Starting design, the binder: LLIIIIRIIKRYIHRYFRQYRYYYRYYKRKYGGEEYEEEYRYFRRYYRRLMIILRILEKILLQ
Target, a DUF2695 domain-containing protein from Cytophagales: MASKEDKQKRKQLLQEFKDKEQEAKSAQMPISKAELKDLFVHLDSSLQEEDCDDSLTLTEAFLLERHLPVDQTKAWLAQYGGYCDCEVLANVEDEFPKII

Structure prediction before any mutation:
Amino acid sequence: MASKEDKQKRKQLLQEFKDKEQEAKSAQMPISKAELKDLFVHLDSSLQEEDCDDSLTLTEAFLLERHLPVDQTKAWLAQYGGYCDCEVLANVEDEFPKII
Amino acid sequence: LLIIIIRIIKRYIHRYFRQYRYYYRYYKRKYGGEEYEEEYRYFRRYYRRLMIILRILEKILLQ
Repeated sequence: MASKEDKQKRKQLLQEFKDKEQEAKSAQMPISKAELKDLFVHLDSSLQEEDCDDSLTLTEAFLLERHLPVDQTKAWLAQYGGYCDCEVLANVEDEFPKII
Repeated sequence: LLIIIIRIIKRYIHRYFRQYRYYYRYYKRKYGGEEYEEEYRYFRRYYRRLMIILRILEKILLQ
């Protein structure tokens, strides 16, 4: 009886911790949620025509065109495993759907 | 030679990931699939680890 309820409470606490950690990380985001969403859309369409070169080439071009902070945004993306344009979609977009 | 092979392998892995992600998102949206999400998560984990390994190997070969 108590073992099942204790496991449920631990699962809820772990989820609350993960949610709070993700919320804090998104608060350090150097661009708006809308601009990040636009970045994901841009990468998704651009990578259909261009190959990922194992870097943030397309991401950097997007940030430069919109006059957004390039170095800060690349550093933020790297915290979540976004070291290349493909990884931005794999590790950043797909892991933070509730933030966007 | 080995550097070129590693870079070609990374390119194919990136292409394969994008194809897999496309089909995952299509089937998840159409059928709703928590099982697809778990498999996709394992795939992304393998993808991330493999890319780290290949980047380390490339750095070693460039040194």

The binder is a 63-residue minibinder built mainly from two helices. Its site on the target combines a helix carrying C86, E87, L89, A90, N91, E93 and D94 with a second stretch, D44 to D54, that runs from a helix into a loop. Acids dominate the rim, with a small greasy patch of L47, L89 and A90 between them.

The starting design meets this surface with many basic residues. On helix 1, K10, R15, R18, R21 and R25 all pair with target acids, while F17 rests on C86 and A90. On helix 2, R44 and Y47 cover A90, and R55 pairs with D54 and E87.

Every structure and every change in binding described here is a model's prediction; none of it has been observed in an experiment. The baseline is the best design so far, beginning with the starting design.

### Variant 1: positions 10 and 21

Might the variant with K to F at position 10 and R to Y at position 21 be expected to bind the target more poorly?

Result: Yes, poorer binding is expected, and the baseline stays. In the baseline, K10 forms a salt bridge with the target's D54, and R21 pairs with D44, E93 and D94 while lying against L89. The model can't place the variant reliably, so its new contacts are unknown. A likely reason for the loss is that two positive charges facing acids are replaced by uncharged rings, though the two changes can't be separated.

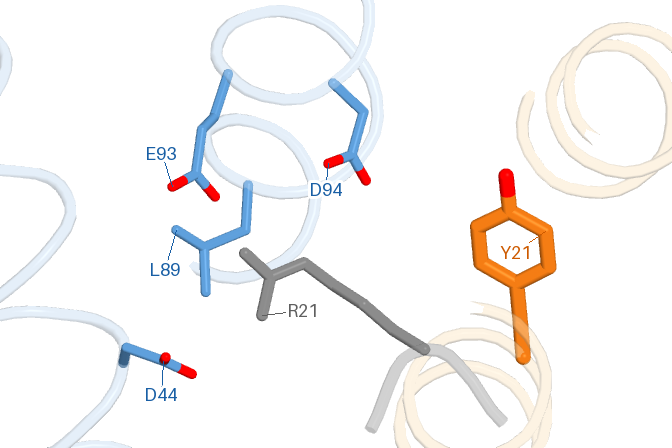
R21Y (orange) over the original R21 (gray), laid onto the earlier pose, with the target's D44, L89, E93 and D94 in blue. In every panel, a dashed line is a polar contact in that particular model; the text follows the consensus of the predictions, so the two can differ.

### Variant 2: position 19

Would Q to E at position 19 be a step backward for this binder?

Result: No, more like standing still; predicted binding is about the same, and the baseline is kept. Q19 is on helix 1 but has no lasting contact with the target, and neither does E19. The new negative charge probably sits too far from the target's acids to matter much.

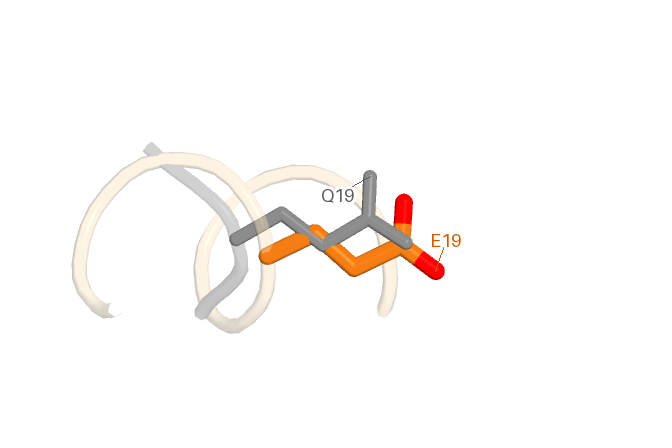
Q19E on helix 1, with no target residue close enough to be drawn.

### Variant 3: positions 10 and 55

True or false: the variant with K to I at position 10 and R to F at position 55 binds the target less tightly than the baseline does.

Result: True, it is predicted to bind less tightly, so the baseline is unchanged. K10 and R55 approach the target's D54 from different helices, and R55 also pairs with E87. Isoleucine and phenylalanine can't form those salt bridges, which probably hurts. The variant has no dependable modelled pose, and the result belongs to the pair.

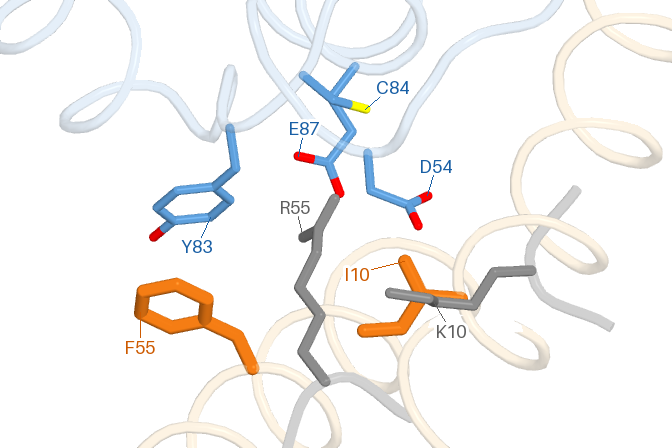
K10I and R55F near the target's D54, Y83, C84 and E87.

### Variant 4: positions 25 and 57

I'd be very thankful if you could tell me whether the variant with R to L at position 25 and L to I at position 57 loses or gains affinity relative to the baseline.

Result: It gains affinity, by prediction, and becomes the new baseline. R25 gives up salt bridges with the target's E93 and D94, and L25 only grazes D44. Position 57 has no steady target contact before or after. Elsewhere, R21 and Y40 let go of D94, while R44 picks up a salt bridge with it, H14 gains contact with D54, and F17 gains contact with L89. Perhaps R25 was one positive charge more than this corner needed, but the pair was tested together.

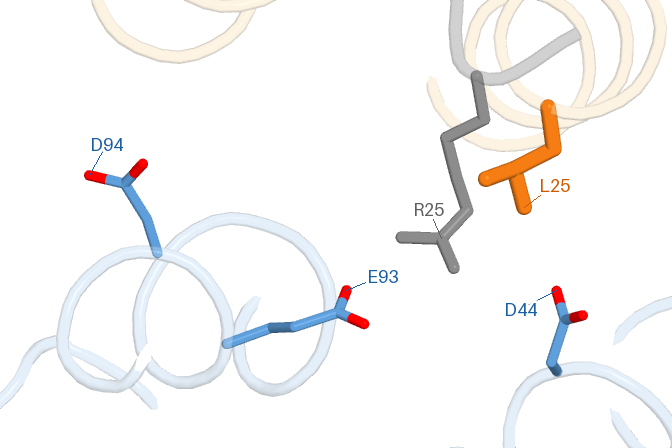
R25L near the target's D44, E93 and D94.

### Variant 5: position 55

Might the variant with R to E at position 55 be expected to bind the target more poorly?

Result: Yes, far poorer binding is expected, and the baseline holds. R55, on helix 2, forms salt bridges with the target's D54 and E87. Glutamate reverses the charge, so attraction probably becomes repulsion. The model offers no trustworthy pose for the variant, but this is a single change, so the predicted loss can be assigned to position 55.

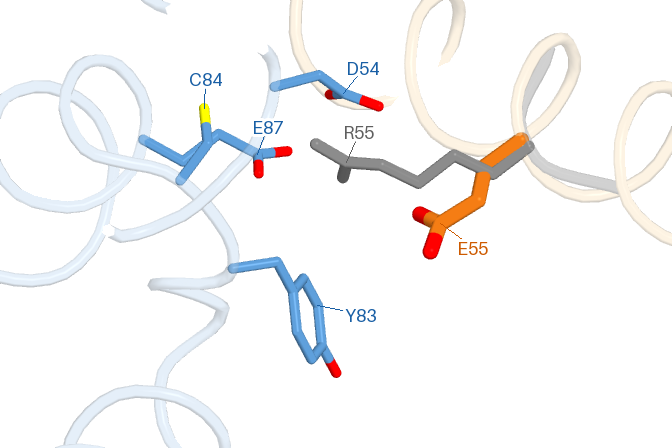
R55E laid onto the earlier pose, beside the target's D54, Y83, C84 and E87.

### Variant 6: positions 11 and 13

Would R to K at position 11 together with I to A at position 13 be a step backward for this binder?

Result: No, a step forward in predicted binding, and this variant is the new baseline. R11 has only a faint touch on the target's C52 and D53, which K11 loses. Position 13 has no steady target contact either way, and R18 no longer rests against C86. The contacts don't explain the gain.

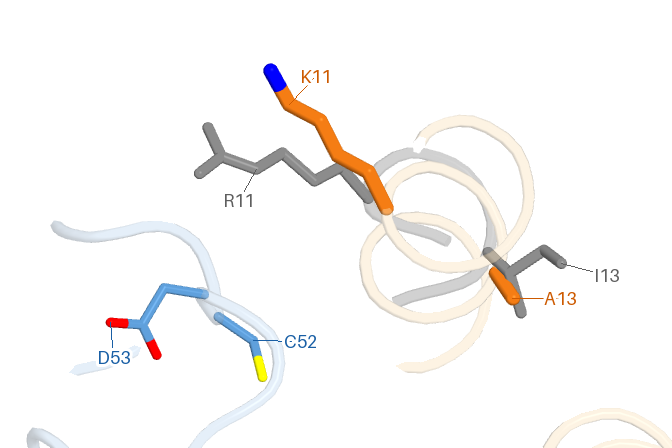
R11K and I13A on helix 1, with the target's C52 and D53.

### Variant 7: positions 6, 27 and 41

True or false: the variant with I to V at position 6, Y to N at position 27 and R to N at position 41 binds the target less tightly than the baseline does.

Result: False; it is predicted to bind more tightly, and it takes over as the baseline. Positions 6 and 27 are on helix 1 and position 41 is on helix 2. None has a steady target contact before or after, so the interface gives no reason for the improvement, nor any way to divide it among the three.

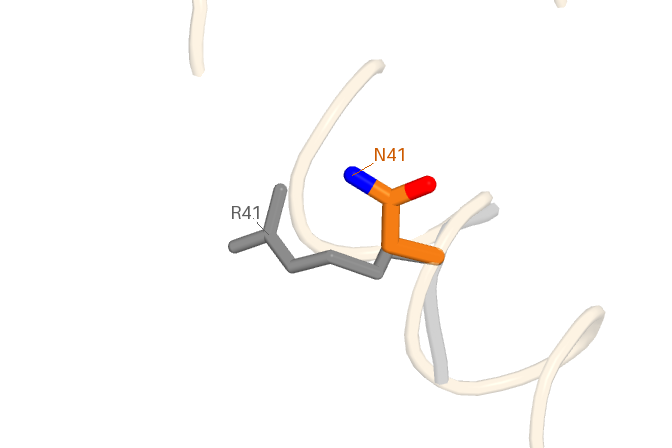
R41N on helix 2, with no target residue close enough to be drawn.

### Variant 8: positions 10, 21 and 40

I'd be very thankful if you could tell me whether the variant with K to R at position 10, R to W at position 21 and Y to H at position 40 loses or gains affinity relative to the baseline.

Result: It loses affinity, by a wide margin in the prediction, and the baseline stays put. R21 now pairs with the target's D44 and E93 and lies against L89; Y40 only brushes L89. Arginine at position 10 keeps the positive charge that faces D54, whereas tryptophan at 21 is bulky and uncharged. Losing the charge at 21 may weigh most, but no single change is isolated and the variant's pose is uncertain.

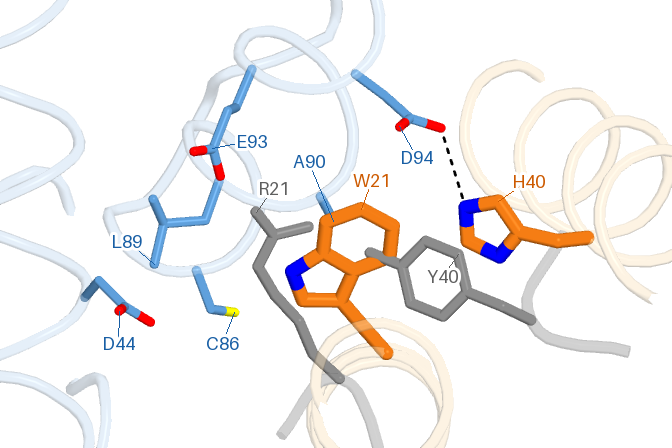
R21W and Y40H near the target's D44, C86, L89, A90, E93 and D94.

### Variant 9: positions 15, 17 and 18

Might the variant with R to M at position 15, F to M at position 17 and R to E at position 18 be expected to bind the target more poorly?

Result: Yes, much poorer binding is expected, and the baseline remains. R15 and R18 both pair with the target's D51, and R18 also hydrogen-bonds to the backbone of L47 and E50. F17 covers C86, L89 and A90. The variant removes one positive charge and reverses another next to an acid, a plausible cause of the loss. With no reliable pose, the share due to F17M is unknown.

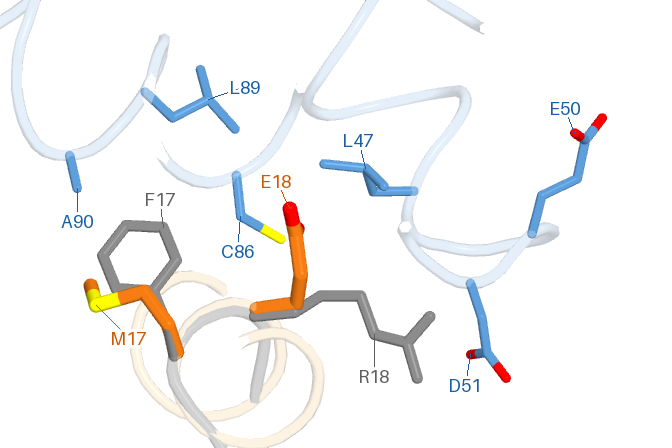
F17M and R18E laid onto the earlier pose, with the target's L47, E50, D51, C86, L89 and A90.

### Variant 10: positions 21 and 25

Would R to I at position 21 plus L to Y at position 25 be a step backward for this binder?

Result: Yes, predicted binding worsens greatly, and the baseline is retained. R21 spans charge and grease, pairing with the target's D44 and E93 while lying on L89. Isoleucine could suit L89 but can't answer the acids, which may be the problem. L25 merely grazes D44. The new pose is unsettled, and the changes came together.

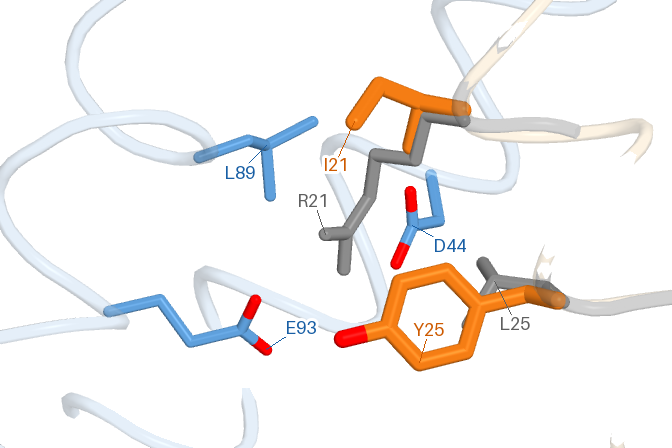
R21I and L25Y laid onto the earlier pose, near the target's D44, L89 and E93.

### Variant 11: position 1

True or false: the variant with L to Q at position 1 binds the target less tightly than the baseline does.

Result: False; it is predicted to bind more tightly, and it becomes the baseline. Position 1 is in the loose start of the chain and has no steady target contact with either residue. The contacts therefore don't explain the gain, though glutamine is more at home in water than an exposed leucine.

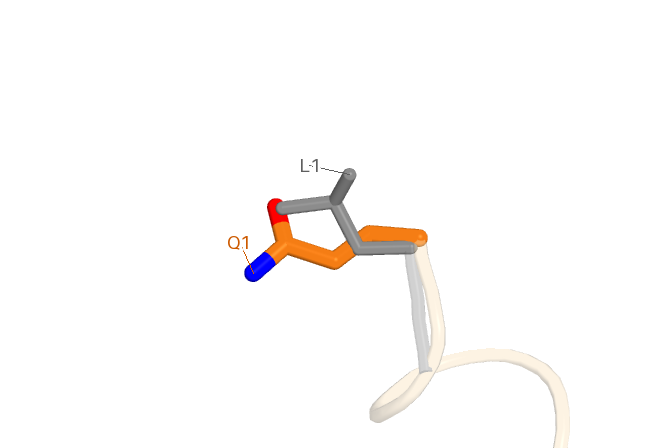
L1Q at the start of the binder, with no target residue close enough to be drawn.

### Variant 12: position 7

I'd be very thankful if you could tell me whether the variant with R to K at position 7 loses or gains affinity relative to the baseline.

Result: Neither gain nor loss is predicted, and the baseline carries on. Position 7 is on helix 1 without a steady target contact, and lysine keeps arginine's positive charge. Little change is unsurprising.

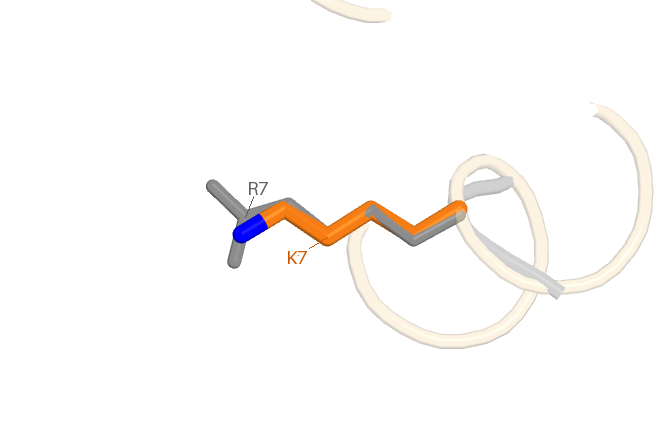
R7K on helix 1, with no target residue close enough to be drawn.

### Variant 13: positions 18 and 25

Might the variant with R to N at position 18 and L to F at position 25 be expected to bind the target more poorly?

Result: Yes, poorer binding is expected, and the baseline survives. N18 still touches the target's L47 but loses the salt bridge with D51 and the hydrogen bonds to the backbone of L47 and E50. F25 loses the faint contact with D44. Asparagine is shorter and uncharged, so the lost R18 contacts are the likelier reason, though L25F may contribute.

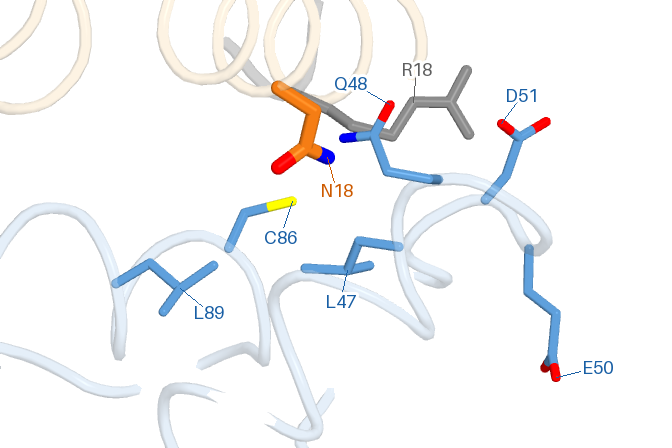
R18N near the target's L47, Q48, E50, D51, C86 and L89.

### Variant 14: position 19 again

Would Q to E at position 19, now made in the updated baseline, be a step backward for this binder?

Result: No, more like standing still, as predicted binding is about equal and the baseline is kept. Neither residue has a steady target contact here. The same change was neutral in the starting design, which suggests that position 19 has little influence on binding.

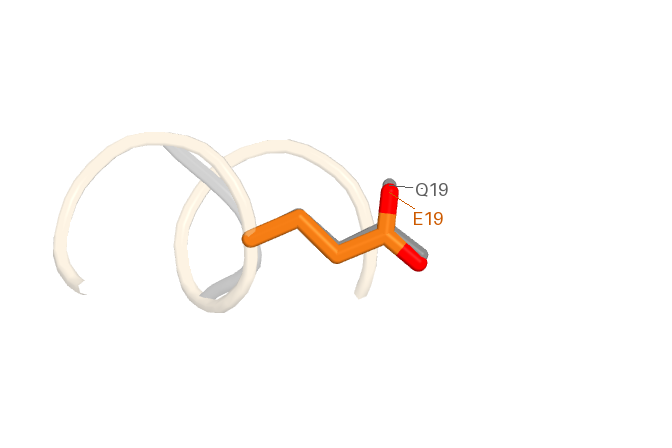
Q19E in the updated design, with no target residue close enough to be drawn.

### Variant 15: positions 21 and 44

True or false: the variant with R to K at position 21 and R to G at position 44 binds the target less tightly than the baseline does.

Result: True, it is predicted to bind far less tightly, so the baseline stands. R44, on helix 2, pairs with the target's D94, hydrogen-bonds to the backbone of A90 and covers both residues. Glycine has no side chain to do any of this. Lysine at 21 keeps the charge, so the glycine may do more of the damage, but the pair leaves that open and the pose is unclear.

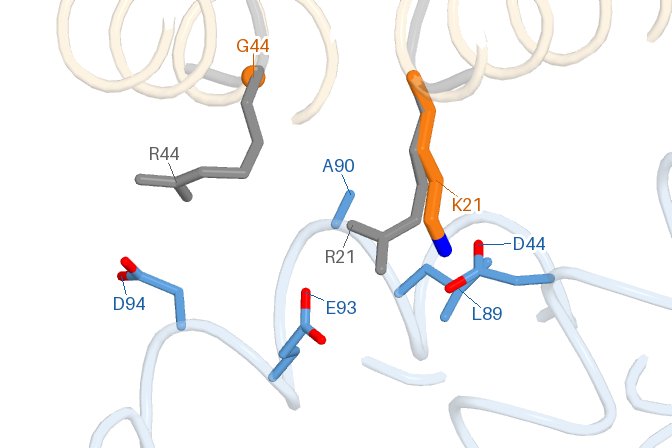
R21K and R44G laid onto the earlier pose, near the target's D44, L89, A90, E93 and D94.

### Variant 16: positions 18, 21 and 58

I'd be very thankful if you could tell me whether the variant with R to K at position 18, R to Q at position 21 and E to L at position 58 loses or gains affinity relative to the baseline.

Result: It loses affinity, heavily so in the prediction, and the baseline is unchanged. E58 sits near the target's D54, an acid beside an acid, so removing it could have helped. Any such benefit is outweighed. Glutamine at 21 lacks the charge that pairs with D44 and E93, a probable factor, while K18 keeps its charge. No firm pose shows which change matters most.

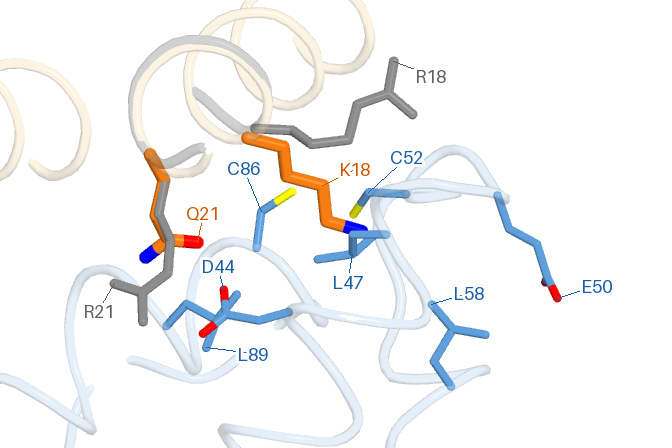
R18K and R21Q laid onto the earlier pose, with the target's D44, L47, E50, C52, L58, C86 and L89.

### Variant 17: positions 15 and 44

Might the variant with R to Y at position 15 and R to Q at position 44 be expected to bind the target more poorly?

Result: No; binding should be similar, and the baseline keeps its place. Y15 loses the salt bridge with the target's D51. Q44 still hydrogen-bonds to the backbone of A90 and rests on it, and exchanges its salt bridge with D94 for a hydrogen bond. R18 also regains contact with C86. Glutamine's polar side chain probably preserves enough of R44's role.

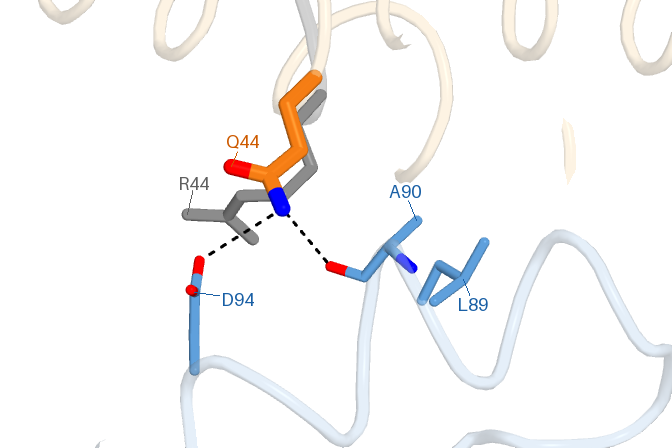
R44Q near the target's L89, A90 and D94.

### Variant 18: positions 17 and 44

Would F to Y at position 17 with R to K at position 44 be a step backward for this binder?

Result: No, more like standing still in the prediction, so the baseline isn't replaced. Y17 keeps F17's contacts with the target's C86, L89 and A90 and adds a hydrogen bond to the backbone of A90. K44 holds the salt bridge with D94 but loses R44's hydrogen bond to that same backbone. Gain and loss may roughly cancel.

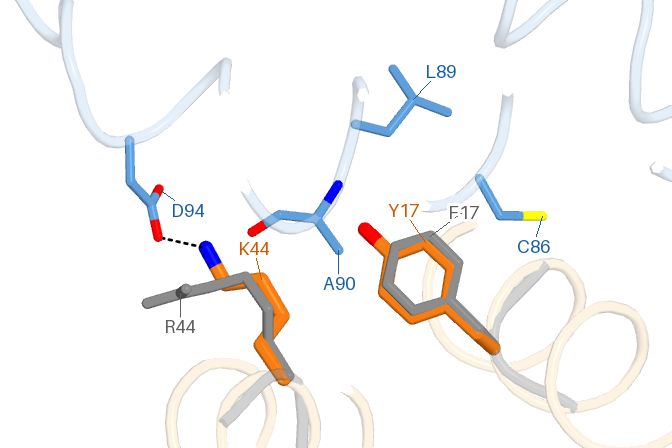
F17Y and R44K near the target's C86, L89, A90 and D94.

### Variant 19: positions 25, 44 and 48

True or false: the variant with L to Y at position 25, R to Y at position 44 and R to K at position 48 binds the target less tightly than the baseline does.

Result: True, it is predicted to bind far less tightly, and the baseline stays. R44 pairs with the target's D94, and R48 lies against N91. Lysine at 48 keeps its charge, but tyrosine at 44 can't form a salt bridge with D94, a possible cause. The pose is unresolved and the three changes are not separated.

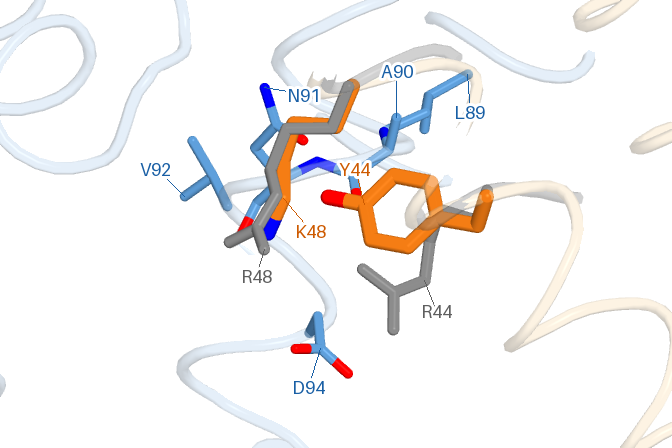
R44Y and R48K laid onto the earlier pose, near the target's L89, A90, N91, V92 and D94.

### The final design

The best design overall is the baseline set at variant 11. It carries L1Q, I6V, R11K, I13A, R25L, Y27N, R41N and L57I, and is predicted to bind far better than the starting design, with a confidently modelled interface.

Final design: QLIIIVRIIKKYAHRYFRQYRYYYLYNKRKYGGEEYEEEYNYFRRYYRRLMIILRIIEKILLQ

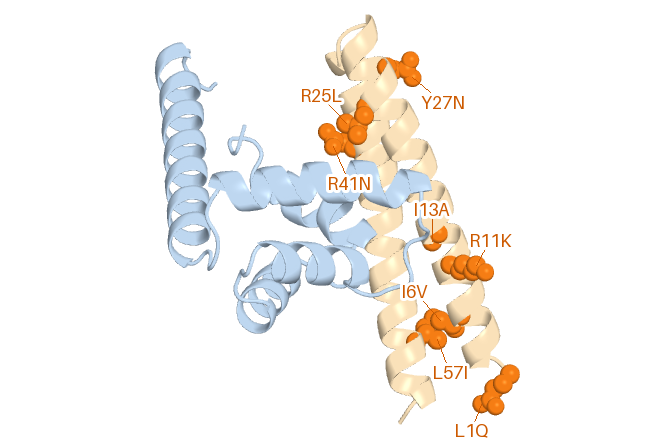
The whole final complex, target in pale blue and binder in pale orange, with side chains that differ from the start as orange spheres.

### What this target wants from a binder

The predictions favor well-placed positive charge facing the target's acids. R55 is the clearest case: reversing its charge alone is predicted to be very costly. Arginine at 21, facing D44 and E93 beside L89, is also favored, since every variant that replaces it fares worse, though always alongside other changes. The same caution applies to K10 near D54 and to R18 near D51 and the backbone of L47 and E50.

Position 44 needs a side chain that can reach A90 and D94. Arginine, glutamine and lysine all appear workable, while glycine and tyrosine appear only in variants predicted to be much worse. Position 17 wants an aromatic ring over C86, L89 and A90, and either phenylalanine or tyrosine seems to serve.

More charge is not always better. Leucine at 25 arrives with a predicted gain despite lost salt bridges, and R15 can go, at least alongside R44Q, without a predicted penalty. Several gains also come with changes that have no steady target contact, so residues outside the interface deserve testing even when the contacts can't say why they help. Above all, the predictions advise against placing negative charge where the binder meets D54 and E87.